# A nanobody against a Hydrogenobaculum ferric uptake regulator

The target was a ferric uptake regulator from an unclassified Hydrogenobaculum, a member of the Fur family of metal-sensing transcription factors. The site spanned a helical face, neighbouring strands and loops, and the C-terminal tail, mixing charged side chains with nonpolar patches.

Target sequence: MKKAFAISKLRELGYKITPQREYVLDLFLNSKEHPSAEALYGMVKERFPYISLSTVYNTLNTLVDIGLAKTIYLEDKTYFDPNMEPHSHFVCEHCGSIYDMEPVSIDLSSVKNDNIARTTSVEVFLYGVCKNCINVKAN

Starting nanobody: DVQLVESGGGLVQPGGSLRLSCAASESILGFYPMAWYRQGPGEQRELVAVINTRGKTFYADSVKGRFTISRDNAKNMVYLLMSNLRPEDTAVYYCNRILGGPWGQGTQVTVSS

Predicted starting complex, target first:
Amino acid sequence: MKKAFAISKLRELGYKITPQREYVLDLFLNSKEHPSAEALYGMVKERFPYISLSTVYNTLNTLVDIGLAKTIYLEDKTYFDPNMEPHSHFVCEHCGSIYDMEPVSIDLSSVKNDNIARTTSVEVFLYGVCKNCINVKAN
Amino acid sequence: DVQLVESGGGLVQPGGSLRLSCAASESILGFYPMAWYRQGPGEQRELVAVINTRGKTFYADSVKGRFTISRDNAKNMVYLLMSNLRPEDTAVYYCNRILGGPWGQGTQVTVSS
């Protein structure tokens, strides 16, 4: 369903859907994770050995441009989020995994800054230790 | 799906050492947090060691100071160096991504006198 919708939307806007791009869409839009372009590239290369990293990155950025994905910029790395429903993120300080969570609302009425004309978005990231890592500690 | 193959297990005396290896079918291990798990007889699989994408390592209390997880991204390999082994370390050892994926067959480690 999500892939078919994404392909339809892209075609309406004049984008060509090559076999390589379709496979990127299939892997990404069905993911429950927040992959980097490099991680998706590694998976796509198995079927399409001559695909470039830039092709994968371009495909993901096109999805962002048309509102079918978001970027998460975290610790100088870019991750892509196929989930467009309202939500927030939890980042594990041990493994670095990024988890979706219920949206966290922030009350901005007390925030004052003369440089702001209007706020268009708010993103919340929680940091801590995930349940997968609860029983492990740094040396 | 990434196929994972564990190797390097065996029979060893208490106090001995082993190095386990984990190979992947794709050259992607450096882009995910990787972990070693173990499952003893009649027990649930438990997380033993983690290496994140920045190379930081984390260990269960039961193995801290004795086990070392490492990774070689050029060879697409993850390792677990186990030293000062104890009978309670006897288990089938598995590697996987923290967020999961298909499990390999694992590699048996048996520590007995």

All structures and binding effects described here were predicted by computation, and none was measured experimentally. Residues are numbered sequentially along each chain, without an antibody numbering scheme. Each trial was made from, and compared with, the best design so far, called the baseline.

## Trial 1: E26A and L99R

E26A in CDR1 and L99R in CDR3 gave a better predicted binder, which became the baseline. The starting nanobody could not be placed reliably on the target. Now its Arg99 hydrogen-bonded to the backbone of target Lys32 and Ile98 and lay against Glu33, Ser97 and Tyr99, while its Ala26 grazed target Gly42, Met43 and Glu46. Adding a positive charge and removing a negative one plausibly suited these acidic surroundings, though neither change was tested alone.

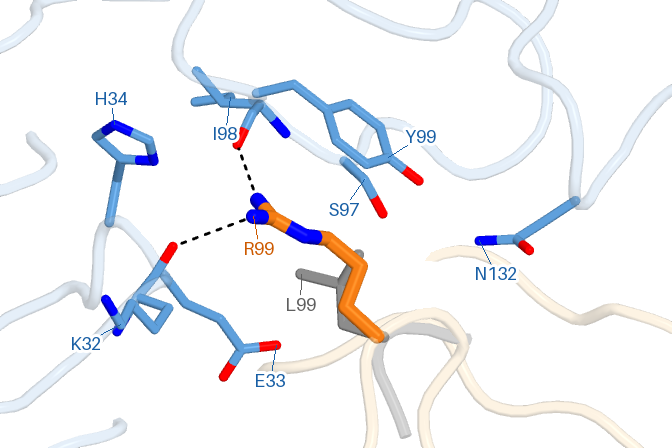
L99R near target Lys32, Glu33, Ile98 and Tyr99, with the old side chain gray, the new one orange and target residues blue. Throughout, dashed lines are the polar contacts of just the one model drawn; the text goes by what most predictions agree on, which may be fewer bonds.

## Trial 2: F31V and T53Y

Predicted affinity was lower with F31V in CDR1 and T53Y in CDR2, and both were dropped. Binder Phe31 had covered target Glu38 and Ala39, whereas Val31 reached only Ala39. Tyr53, like the threonine it replaced, made only glancing contact around target Lys77. Binder Ile28 and Tyr32 also lost target Met43, suggesting a looser fit along the helix.

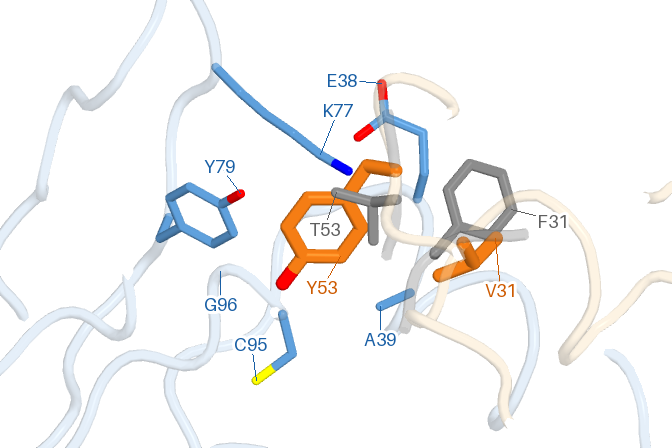
F31V and T53Y with target Glu38, Ala39, Lys77 and Tyr79.

## Trial 3: A26E, F58Y and R99D

Combining A26E, F58Y and R99D was predicted to be severely damaging, so the baseline stood. Phe58 in CDR2 had nestled against target His94, Val136, Lys137 and Ala138, but the variant had no dependable binding geometry. Repulsion of the new acids by target Glu46 and Glu33 was one possible cause, inseparable here from the added tyrosine hydroxyl.

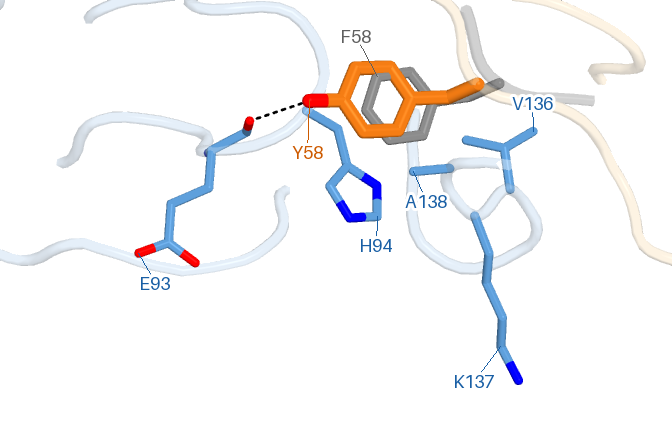
F58Y with target His94, Val136, Lys137 and Ala138.

## Trial 4: I98V

I98V in CDR3 was predicted to be tolerated, but offered no clear gain and was not kept. Both residues rested against target Cys95 and Asn132 and made a backbone hydrogen bond to Asn132. Isoleucine's extra carbon therefore appeared dispensable.

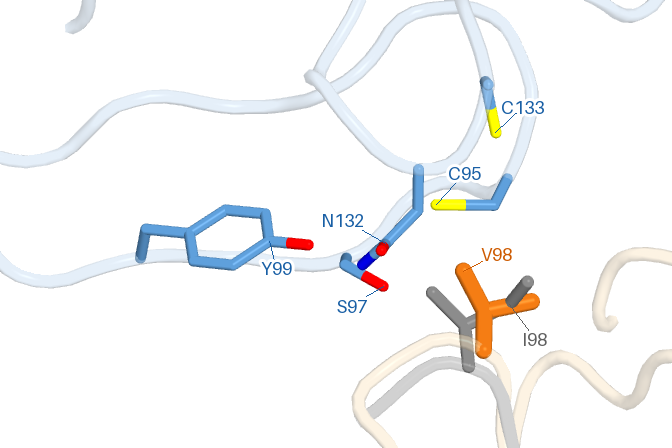
I98V with target Cys95, Asn132 and Cys133.

## Trial 5: I28D and F31V

The CDR1 changes I28D and F31V produced a poorer predicted binder and were discarded. Binder Ile28 had lain across target Gly42 and Met43, where aspartate found no lasting contact, while Val31 this time retained both Glu38 and Ala39. New hydrogen bonds from binder Asp1 and Ser27 to target Glu46 did not compensate. A charge probably suited the nonpolar patch badly, although valine may have shared the cost.

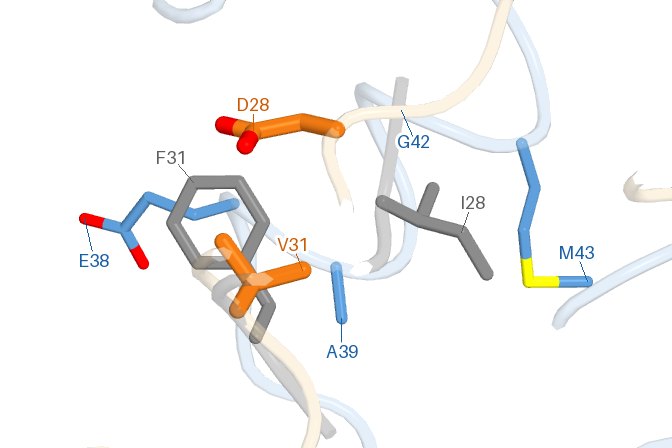
I28D and F31V with target Glu38, Ala39, Gly42 and Met43.

## Trial 6: F31A, F58I and R99F

With F31A, F58I and R99F, predicted affinity was lower, and the baseline was retained. The changes removed the rings facing the target's helix and tail, along with the arginine that bonded to its backbone. No reliable complex emerged, so the loss could not be apportioned.

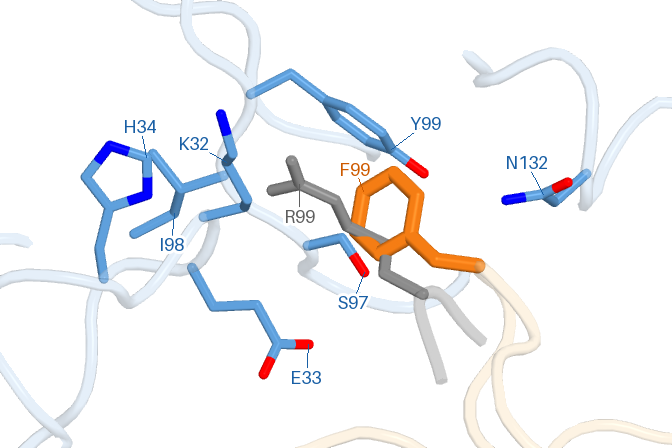
R99F overlaid on the baseline pose, near target Lys32, Glu33, Ile98 and Tyr99.

## Trial 7: R97L

R97L in CDR3 was predicted to be damaging and was rejected. Binder Arg97 had formed a salt bridge with target Glu33, while leucine made no persistent contact. Binder Arg99 took up a bridge to Glu33 but lost its bond to target Lys32, and binder Tyr32 left Met43. One arginine apparently could not do the work of both.

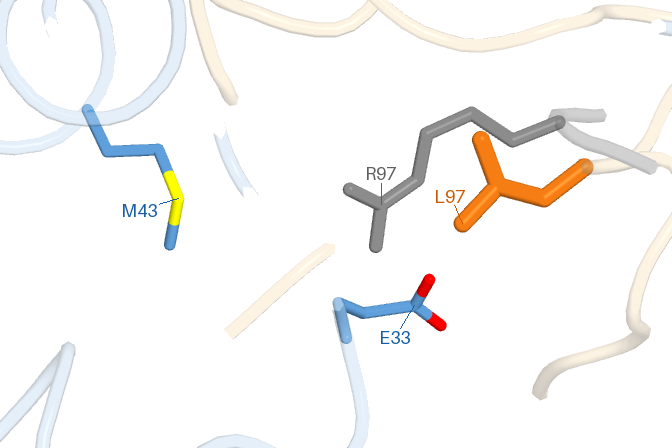
R97L with target Glu33 and Met43.

## Trial 8: Y59L

Predicted affinity was essentially unchanged by Y59L in CDR2, which was not adopted. Leucine preserved the main-chain hydrogen bond with target Lys137 and the contact with Asn139. Because that bond joined backbone atoms, it presumably had little need of the tyrosine ring.

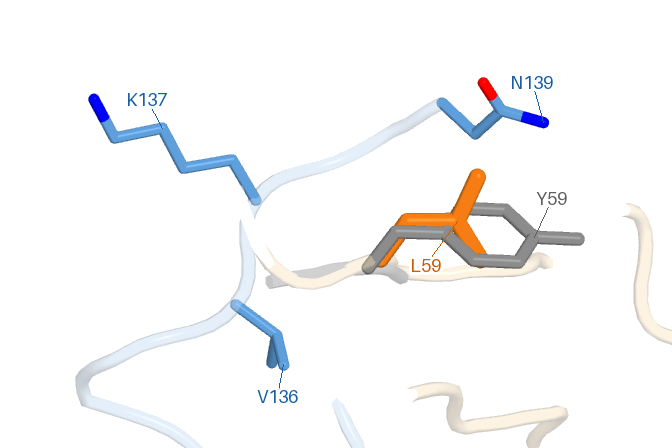
Y59L with target Val136, Lys137 and Asn139.

## Trial 9: F58I

F58I alone made a far poorer predicted binder and was set aside. Without the ring that had met target His94 and Val136 through Ala138, the nanobody's placement became uncertain. Isoleucine is also hydrophobic, so this surface seemed to need phenylalanine's broad, flat shape.

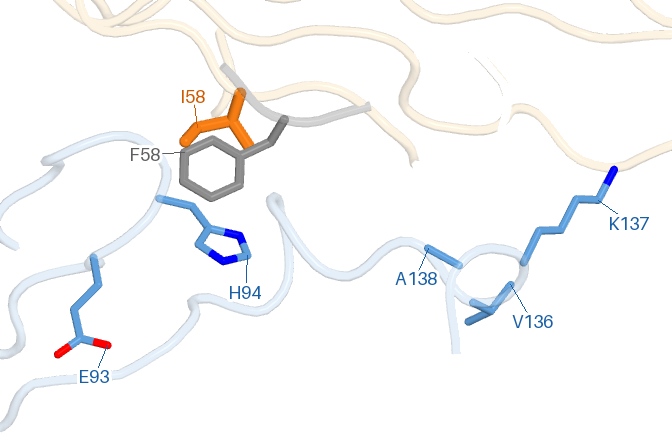
F58I with target His94, Val136, Lys137 and Ala138.

## Trial 10: V50L

V50L in CDR2 was predicted to be advantageous and joined the baseline. Both side chains touched target Cys95, and binder Arg99 lost its contact with Ser97, so the contacts did not explain the gain. The longer leucine may have filled the space more snugly.

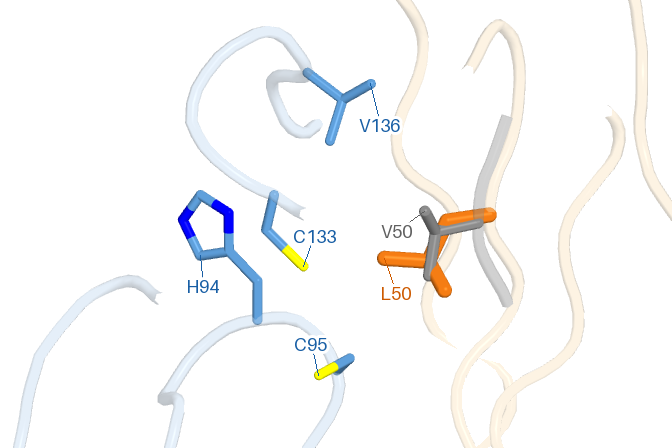
V50L with target His94, Cys95, Cys133 and Val136.

## Trial 11: F58D and Y59L

Pairing F58D with Y59L left predicted affinity far lower, and neither was kept. The variant could not be positioned with confidence. Since Y59L had been tolerated earlier, the likelier cause was the small, charged aspartate replacing the ring between target His94 and the tail.

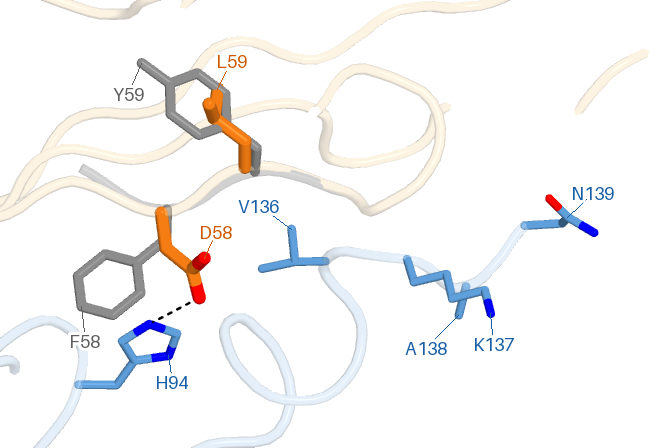
F58D and Y59L with target His94, Val136, Lys137 and Asn139.

## Trial 12: R54W

R54W in CDR2 was predicted to be tolerated, leaving the baseline as it was. Arginine's salt bridge and hydrogen bond to target Glu75 gave way to tryptophan contact with target Gly96. Either the polar interactions contributed little or the new packing offset their loss.

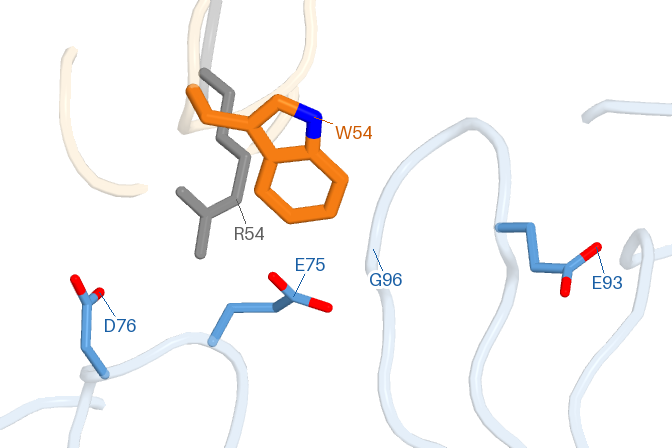
R54W with target Glu75, Asp76 and Gly96.

## Trial 13: F31S, F58S and I98K

Together, F31S, F58S and I98K were predicted to be highly damaging and were abandoned. No trustworthy pose remained. The serines removed aromatic surface facing the helix and tail, and lysine put a charge where isoleucine had met target Cys95 and Asn132. Losing binder Phe58 may have been sufficient, so this trial said little about the other changes.

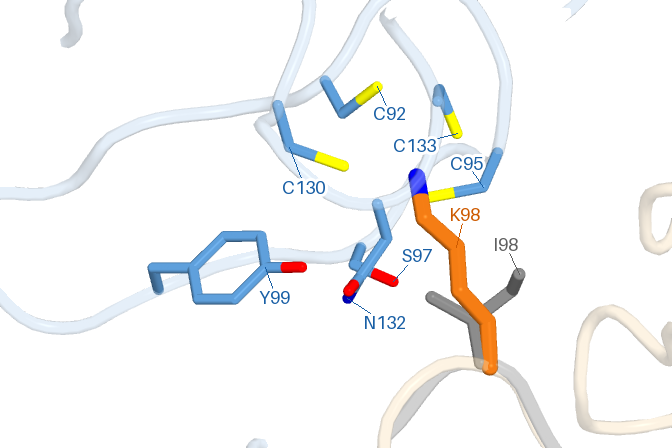
I98K overlaid on the baseline pose, near target Cys95, Asn132 and Cys133.

## Trial 14: F31H, R54W and G55D

Predicted affinity was higher with F31H, R54W and G55D, and all three were carried forward. Binder His31 kept phenylalanine's contacts with target Glu38 and Ala39. In place of arginine's salt bridge, Trp54 now lay against target Leu74, Glu75 and Lys77 and hydrogen-bonded to Asp76. Binder Asp55 had no stable target contact. As R54W alone had been neutral, its companions may have helped seat the tryptophan, but no single change could be credited.

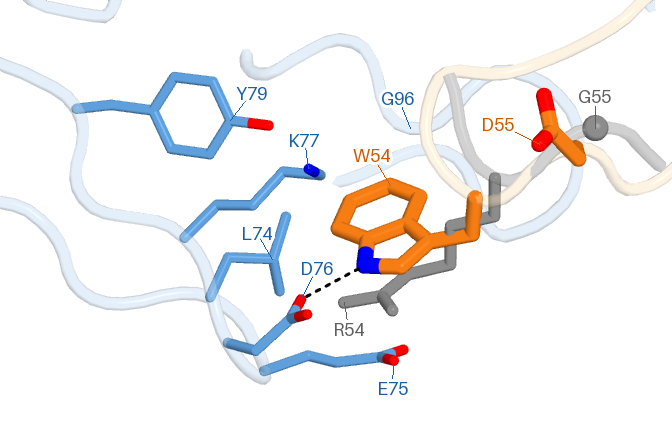
R54W and G55D with target Leu74, Glu75, Asp76 and Lys77.

## Trial 15: Y32H, Y59Q and R99Q

Y32H, Y59Q and R99Q yielded a much poorer predicted binder and were not retained. His32 in CDR1 kept target Ala39 but lost Met43, and Gln99 kept the bond to target Ile98 but lost Glu33. Gln59 preserved tyrosine's contacts, although framework Lys64 came away from the target's tail. Reduced helix coverage and the missing positive charge were plausible contributors.

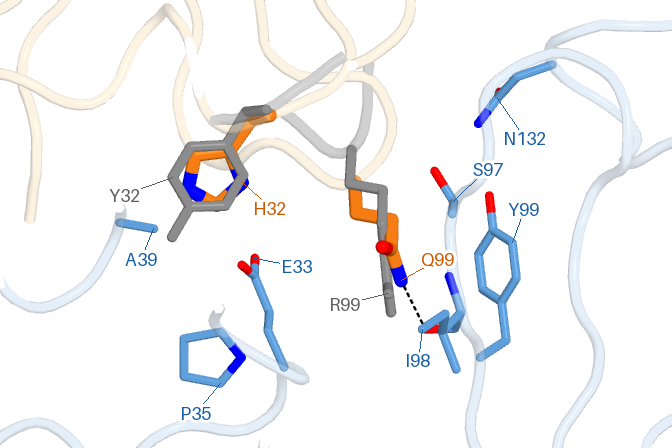
R99Q and Y32H with target Glu33, Ala39, Ile98 and Tyr99.

## Trial 16: Y32F, N52S and F58I

The combination of Y32F, N52S and F58I was predicted to be strongly damaging, and the baseline held. The nanobody shifted on the target. Its Ile58 touched His94 but missed the tail, Ser52 in CDR2 lacked asparagine's bond to the His94 backbone, and Phe32 lost Met43. The earlier result for F58I alone made it the leading suspect.

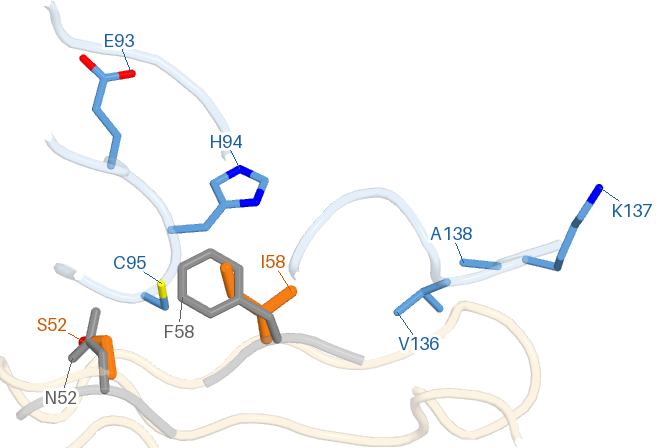
F58I and N52S with target His94, Cys95, Val136 and Ala138.

## The final design

The best design came from trial 14 and carried E26A, F31H, V50L, R54W, G55D and L99R. It was a far better predicted binder than the start, with moderate confidence in its modelled interface.

Final sequence: DVQLVESGGGLVQPGGSLRLSCAASASILGHYPMAWYRQGPGEQRELVALINTWDKTFYADSVKGRFTISRDNAKNMVYLLMSNLRPEDTAVYYCNRIRGGPWGQGTQVTVSS

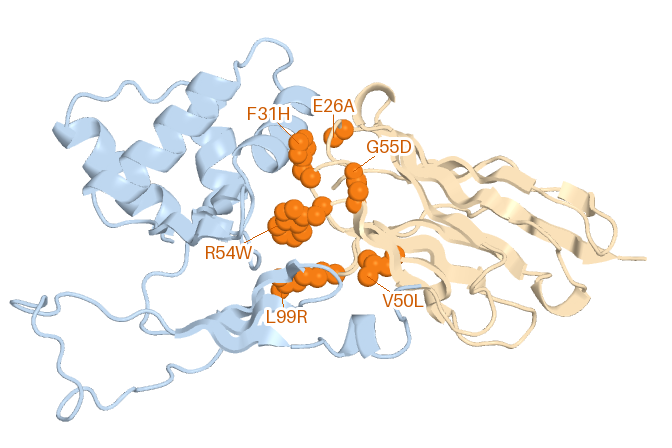
The final complex, with the target pale blue, the binder pale orange and side chains that differ from the start as orange spheres.

## What the predictions favored

The clearest preference was for phenylalanine at binder position 58, between target His94 and the tail. Nearby, the predictions favored leucine over valine at binder position 50 and accepted isoleucine or valine at 98, both against target Cys95. Position 59 bonded through its backbone and accepted leucine.

Target Glu33 favored arginine at binder position 97 and, on evidence from combined changes, at 99. Combined changes also suggested covering the target helix with a small neutral residue at binder position 26, a hydrophobic one at 28, a ring at 31 and tyrosine at 32. Binder Trp54 was part of a predicted gain only alongside His31 and Asp55.

The predictions argued most directly against replacing binder Phe58 or Arg97, and more tentatively against small side chains at 31 or acids at 26, 28 and 99.